Mutating a minibinder against a Streptomyces I36 peptidase inhibitor

The target is a peptidase inhibitor of family I36, from Streptomyces.

Target sequence: MKLNLKTAVAGAAIAATAVLAASGTAAADYNACQAGKVCLFDGHDGTGDVLQLDGVDNPNVGQAWNDRAGSLWNRTDKNVCVWTDANYRGLNWIIEPGQKQELLFLYDNAVTSIEVHYGYGCGG

Starting binder: MDPKFKKQLAEAIEEGRARLKAGGPEKAATDLFIDINGALNKYAPPGPSPEAAATLRQMRQAAVESLEELAKEFPGAALELLDLMIRQIQ

Predicted complex (target, then binder):
């Protein structure tokens, strides 16, 4: 069971801090994603470890993050397309600017490549 | 919204219904989603625009509505998989 270290730094005052950590506040984890980034989280609802990517095409998210993400936050001003295979192959899904996206069903622990576009359309 | 998309969506739903009735709900749901996602990609409006984004949202909403109606016909694992598709698309 992982303790959220970011909330533990908040201080000694409190059972309220422990309750906050025990309640698993998903919104705090999404906030780890820096503005302008595309962030992959290995948990759902923006929880767990985070990989922060620049808002550019990524043909392979890397061995450590391949088939691992459970949610995504697109903090860019561009459309993001996730893909289930490397090099923009397999199944795709478009995530609009600013959108927090659960990766469910065929996308759960499946994303391998990411496109970032001003235009609308994956691989197109 | 392109009427060819509506037709292809309806065809995917009818084939998905038949596959779900035949059993094997994981493969049936996978094939259904692939067919729906294929239709979405084929008829997604070209170019960067708010109009294109609004059209894709309409297309996704039509898929969700069709899946919600289909889900009323199935219990158990099939229902759970259809609900996951709906949540992904929403």
């Amino acid at each position: 069971m992982k303790l959220n270290l970011k909330t533990a730094v908040a201080g000694a005052a409190i059972a309220a801090t422990a309750v906050l950590a025990a309640s698993g506040t998903a919104a705090a984890d999404y906030n780890a994603c820096q503005a302008g980034k595309v962030c992959l989280f290995d948990g759902h609802d923006g929880t767990g470890d985070v990989l922060q990517l620049d808002g550019v095409d990524n043909p392979n998210v890397g061995q450590a993050w391949n088939d691992r993400a459970g949610s995504l936050w697109n903090r860019t001003d561009k459309n993001v397309c996730v893909w289930t295979d490397a090099n923009y192959r397999g199944l795709n899904w478009i995530i609009e600017p600013g959108q927090k996206q659960e990766l469910l069903f065929l996308y759960d622990n499946a994303v391998t490549s990411i496109e970032v576009h001003y235009g609308y359309g994956c691989g197109g | 919204m392109d009427p060819k998309f509506k037709k292809q969506l309806a065809e995917a739903i009818e084939e998905g219904r038949a596959r779900l009735k035949a059993g094997g709900p994981e493969k049936a749901a996978t094939d259904l989603f692939i067919d729906i996602n294929g239709a979405l990609n084929k008829y997604a409006p070209p170019g960067p625009s708010p109009e294109a984004a609004a059209t894709l949202r309409q297309m996704r909403q039509a898929a969700v509505e069709s899946l919600e109606e289909l889900a009323k016909e199935f219990p158990g694992a099939a229902l759970e998989l259809l609900d996951l598709m709906i949540r992904q698309i929403q």

All structures and changes in binding here come from computation, not from measurement.

The first variant, L40->F with M85->R, is a far poorer predicted binder than the starting design, which remains the parent. In the parent, L40 on binder helix 2 rests on target W93, and M85 on helix 4 rests on target F105. The variant has no reliable pose. Extra bulk at 40 or a charge in the nonpolar contact at 85 could each be responsible.

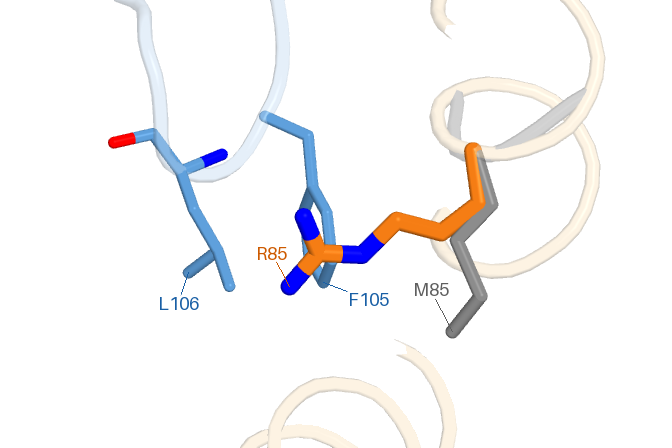
M85->R near target F105 and L106, with the variant overlaid on the parent's pose (old side chain gray, new one orange, target residues blue). Dashes in these pictures mark polar contacts in a single prediction; some don't hold up in repeat predictions, and the text doesn't count them.

I89->N, on helix 4, is predicted to diminish binding. Asparagine still lies against target W93, and binder Q88 gains contacts with that ring and the target's E102 backbone. However, binder L40 leaves W93 and binder A29 leaves target F105. A polar amide probably supports this hydrophobic cluster less well than isoleucine.

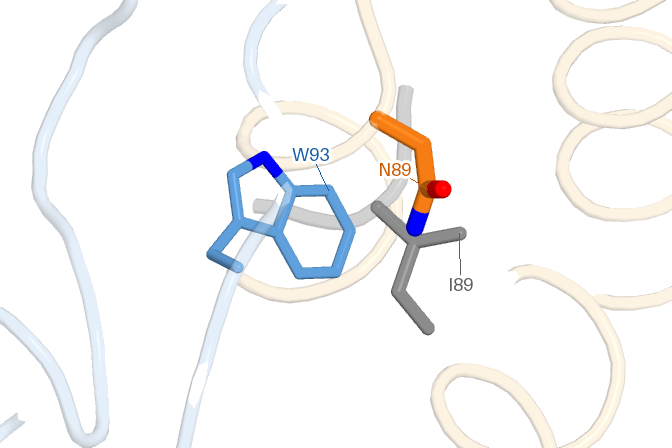
I89->N beside target W93.

R60->G with L84->P scores far below the parent and gives no dependable model of the complex. R60, on helix 3, lies against target W93 in the parent and hydrogen bonds to the target's I94 backbone, while L84, on helix 4, only grazes target L104 and F105. Glycine and proline both tend to weaken helices, so the damage may be to the binder's fold.

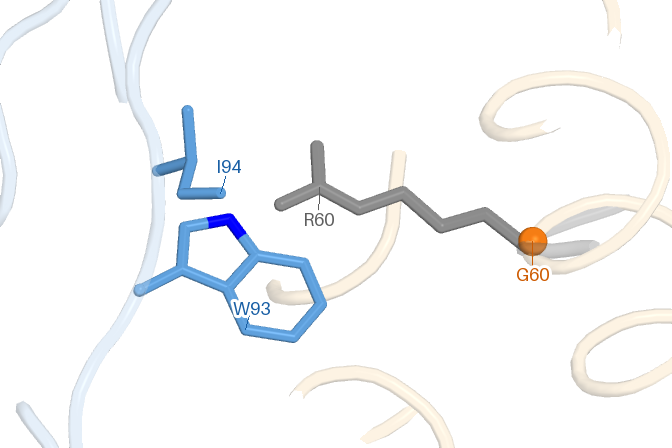
R60->G near target W93 and I94, with the variant overlaid on the parent's pose.

G47->D, in the loop between helices 2 and 3, is predicted to stabilize the complex and becomes the parent. The glycine only brushes target Y120, and the aspartate does little more against G119 and Y120. Next door, though, binder P46 gains a backbone-to-backbone hydrogen bond with Y120. Replacing a flexible glycine may settle the loop into a shape that permits this pairing.

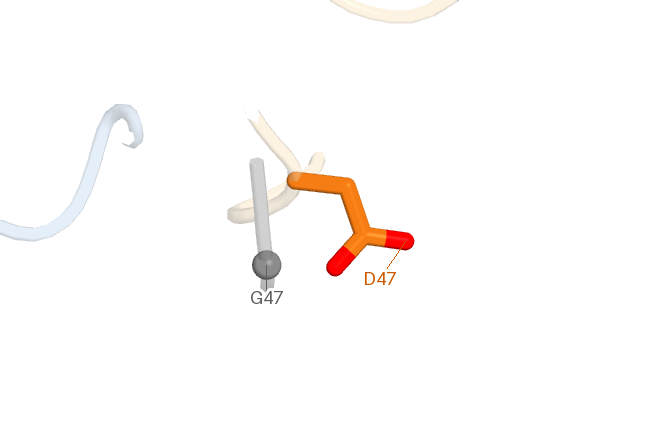
G47->D, with no target residue near enough to be drawn.

With L84->E, predicted binding falls sharply, and no reliable pose emerges. In the current parent, L84 sits against target F105. A carboxylate there would likely give up water with no charged partner in return, which suits an aromatic surface poorly.

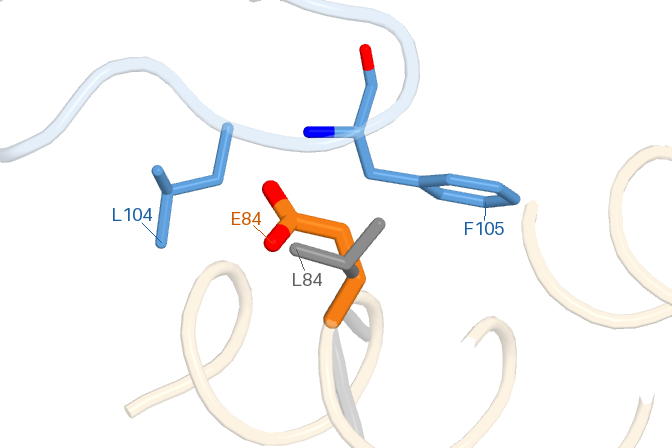
L84->E near target L104 and F105, with the variant overlaid on the parent's pose.

M85->I also scores far below the parent. The methionine contacts target F105, whereas the isoleucine variant cannot be placed on the target with any certainty. Both side chains are hydrophobic, and the contacts do not explain so large a drop.

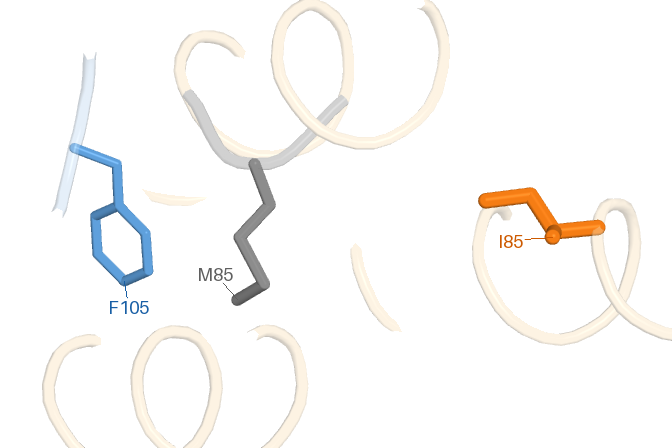
M85->I near target F105, with the variant overlaid on the parent's pose.

P46->K is a better predicted binder and is carried forward. This loop position keeps its backbone hydrogen bond with target Y120, and the lysine adds contact with target G121. No salt bridge appears, so the benefit may come from that added packing or from freeing the backbone of proline's ring.

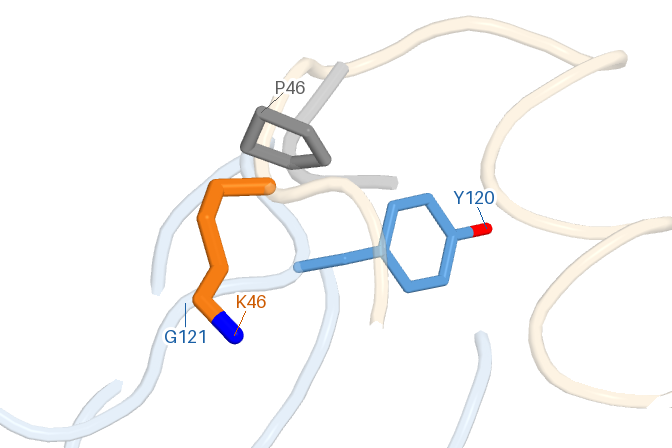
P46->K beside target Y120 and G121.

The pair F33->Y and R57->L is predicted to diminish binding. F33, on helix 2, nestles among target W93, F105, L106 and Y107. Tyrosine trades W93 for target L91 and hydrogen bonds to Y107, as does binder N37, while binder I34 loses L91. On helix 3, leucine gives up R57's salt bridge with target E96. The new hydrogen bonds apparently do not make up for the losses, though neither mutation can be singled out.

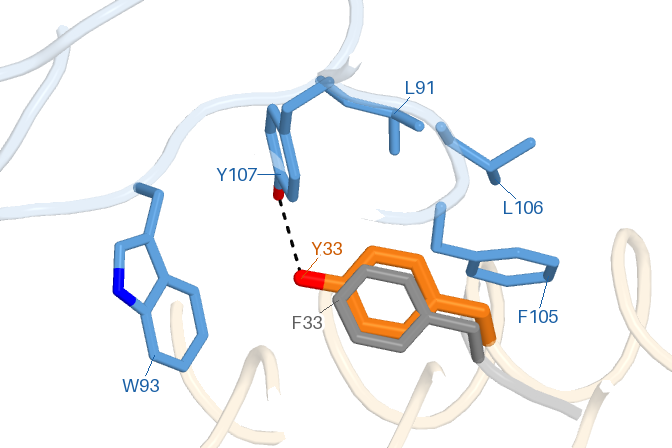
F33->Y among target L91, W93, F105, L106 and Y107.

P48->N with L56->H is predicted to boost binding, and both mutations join the parent. In the loop, asparagine keeps the proline's contact with target Y118 and adds hydrogen bonds to target N79 and the G119 backbone, which proline's side chain cannot make. On helix 3, histidine lies against target Y120 as leucine did. Binder N37 now engages target N92 and W93, and binder N41 reaches target G121, while binder K46 loses its hold on Y120 and G121 and binder R60 leaves W93. The new polar contacts are a plausible cause, but the gain belongs to the pair.

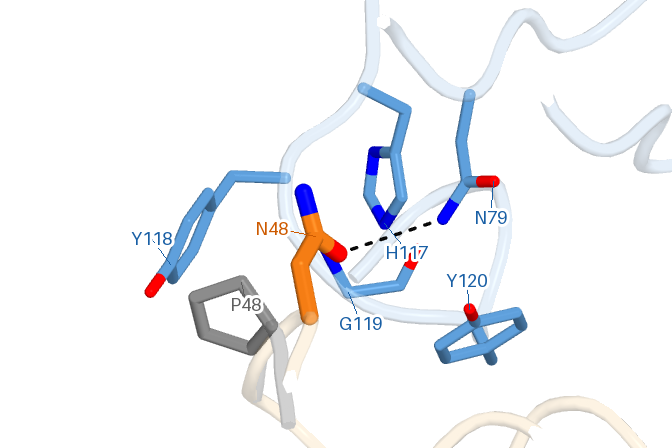
P48->N with target N79, H117, Y118, G119 and Y120.

R87->G leaves predicted binding about the same and is not kept. The arginine, on helix 4, leans on target L104, which glycine hardly reaches. That contact seems to contribute little.

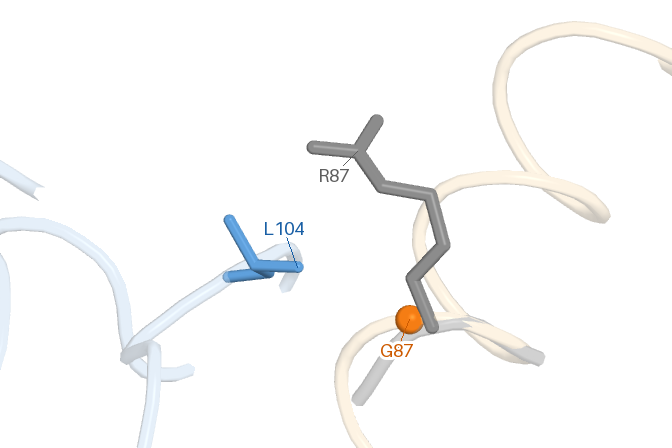
R87->G beside target L104.

Together, H56->R and R57->Y give a poorer predicted binder. R56 stays on target Y120 and takes over the salt bridge with target E96, while Y57 makes no lasting contact. Binder N48 gains a hydrogen bond to the target's Y118 backbone, but binder N37 and N41 lose theirs to target N92, and N41 leaves target G121. Loosening helix 2 from the target strand may be what costs this variant.

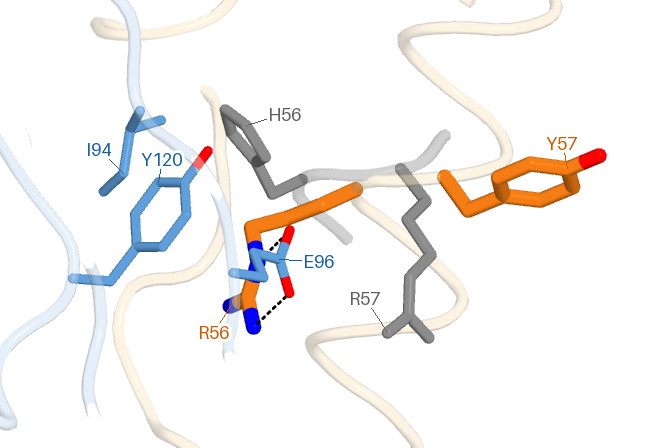
H56->R and R57->Y with target I94, E96 and Y120.

P45->K with R60->H scores level with the parent, which stays in place. Loop residue 45 keeps the backbone hydrogen bond it now makes with target Y120, but loses the proline's packing there. R60 bridges to target E96 in this parent, and histidine lies on target W93 instead. Binder H56 and Q88 pick up E96 and W93 respectively, while binder D47 leaves target Y118. These exchanges may roughly cancel.

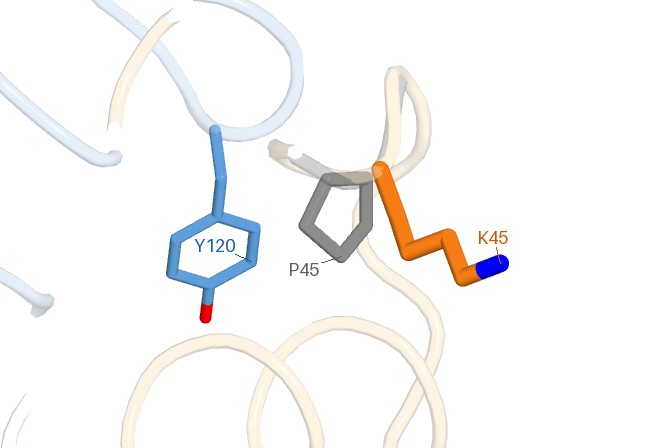
P45->K beside target Y120.

M85->I, tried again on the current parent, makes no appreciable difference to predicted binding and is set aside. Isoleucine contacts target F105 as methionine does, although binder A29 loses that ring. The same mutation scored far below an earlier parent, so its effect depends on context. Perhaps the interface now has enough support elsewhere to absorb it.

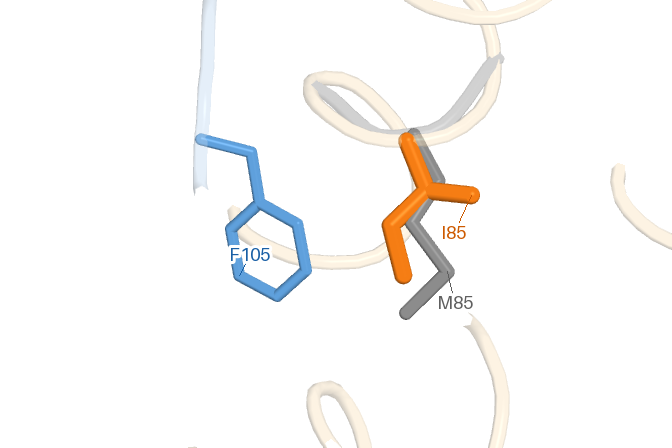
M85->I beside target F105, with the parent overlaid on the variant's pose.

R60->K with I89->H is predicted to destabilize the complex severely. Lysine preserves the salt bridge with target E96, and binder H56 adds a hydrogen bond to it. H89, however, has no stable contact with the target, and binder L40 also comes off target W93. This resembles I89->N and suggests position 89 is the cause, though the pair does not prove it.

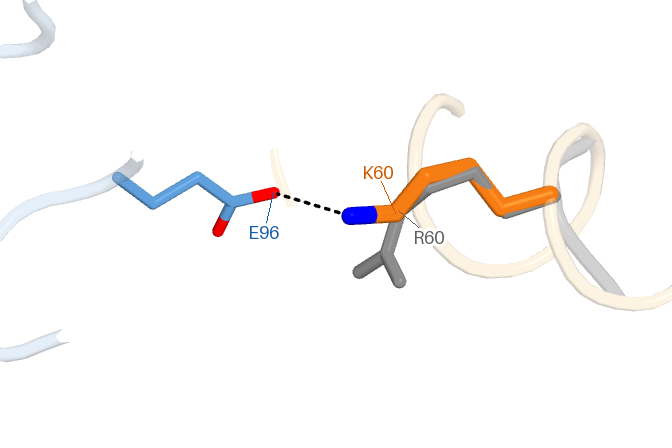
R60->K beside target E96, with the parent overlaid on the variant's pose.

The combination of R87->T and I89->K is a much poorer predicted binder, and its pose shifts. T87 loses target L104, and K89 leaves target W93 to skim Q99 and Q101. Binder M85 moves onto W93 and binder H56 bonds to target E96, but binder L40, L84 and Q88 lose their contacts with W93, F105 and Q101 respectively. Since glycine is tolerated at 87, the charge replacing I89 is the likelier cause.

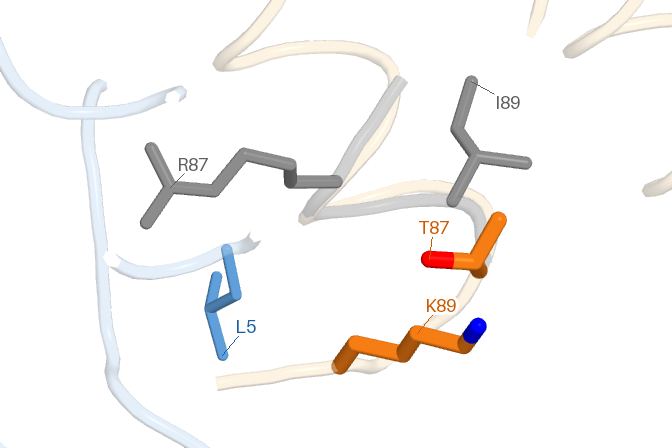
I89->K and R87->T with target L5, the parent overlaid on the variant's pose.

I89->P scores below the parent. Proline contacts target K100 instead of W93, binder L40 again leaves W93, and binder L84 leaves target F105. Binder R60 swaps its salt bridge with target E96 for contact with W93, and binder H56 bonds to E96. Proline is nonpolar, but it probably lacks the reach and helical geometry that let isoleucine hold this cluster together.

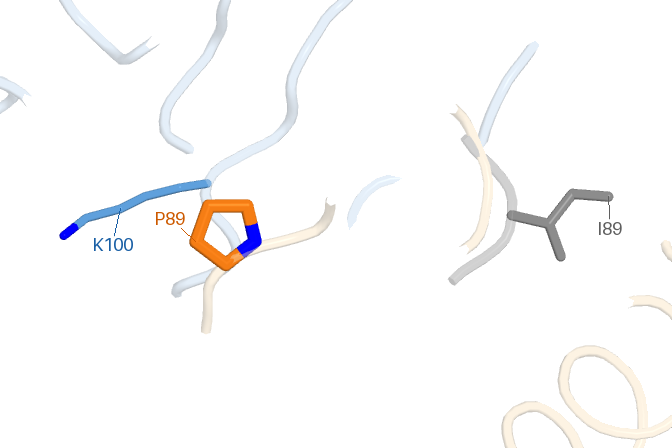
I89->P beside target K100, with the parent overlaid on the variant's pose.

K46->R with R57->K has essentially no effect on predicted binding, and the parent stands. Either residue at 46 only brushes target Y118 and G119. K57 keeps the positive charge but not the salt bridge with target E96, which hints that this bridge is dispensable.

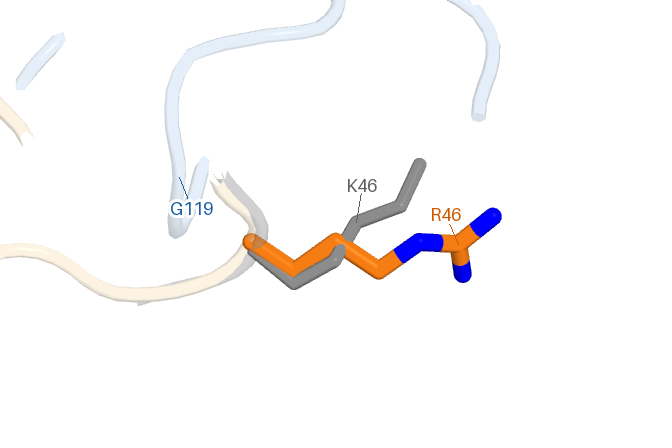
K46->R beside target G119.

A29->L, on helix 2, scores about the same as the parent and is not adopted. Alanine sits against target F105, whereas the larger leucine only grazes it, and binder L84 loses the ring too. Extra hydrophobic bulk here does not seem to yield extra packing.

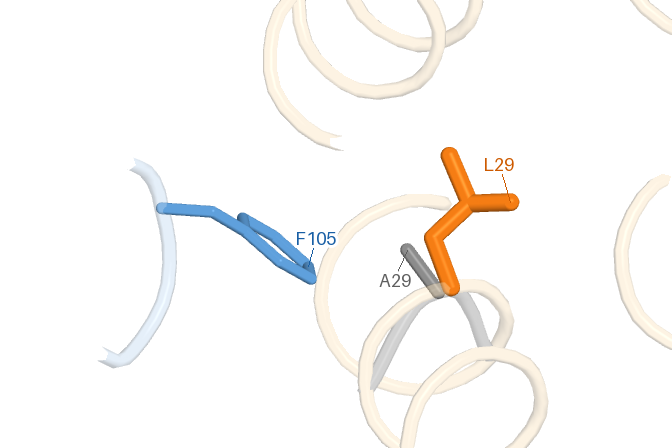
A29->L beside target F105.

R57->W is predicted neither to boost nor to diminish binding noticeably, so the parent is retained. Tryptophan loses the salt bridge with target E96 and finds no steady partner. As a single mutation, it suggests that this bridge adds little, perhaps because binder R60 also pairs with E96 in the parent.

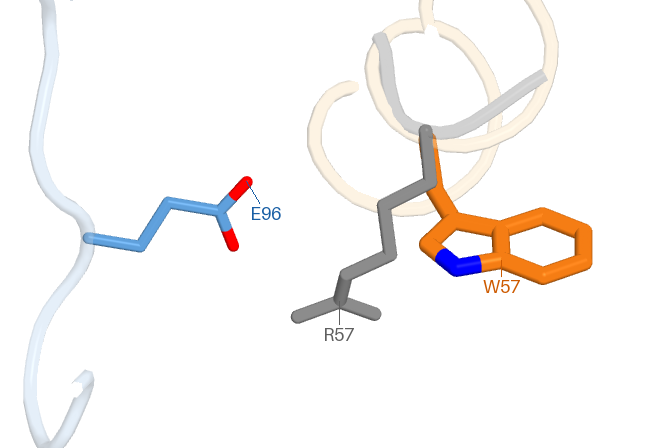
R57->W near target E96.

The best design carries P46->K, G47->D, P48->N and L56->H. It is a far better predicted binder than the starting design, and its interface is modelled with confidence.

Final binder: MDPKFKKQLAEAIEEGRARLKAGGPEKAATDLFIDINGALNKYAPKDNSPEAAATHRQMRQAAVESLEELAKEFPGAALELLDLMIRQIQ

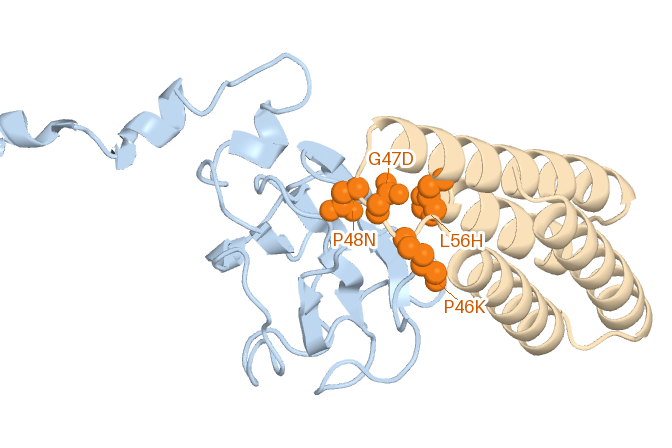
The whole final complex, with the target pale blue, the binder pale orange and side chains that differ from the start as orange spheres.

The predictions favor a binder that covers target W93 and F105 with hydrophobic side chains. Binder F33 spans both rings, L40 and I89 meet W93, and L81, L84 and M85 meet F105. Isoleucine is preferred at 89 over every replacement tried, leucine is strongly preferred over glutamate at 84, and methionine is the safer choice at 85.

Around this patch, the models favor polar contacts. The amides of binder N37 and N41 bond to target N92, and binder N48 bonds to target N79 and the G119 backbone. Aspartate at 47 and lysine at 46 each improve predicted binding when introduced, probably by shaping the loop that runs along target Y118 to G121. Histidine at 56, favored together with N48, lies against target Y120.

Binder positions 57 and 87 tolerate the loss of their contacts, and more bulk at 29 brings no predicted gain. The predictions argue against charged or polar replacements in the hydrophobic patch, proline in helix 4, and changes that pull helix 2 away from target N92 and W93.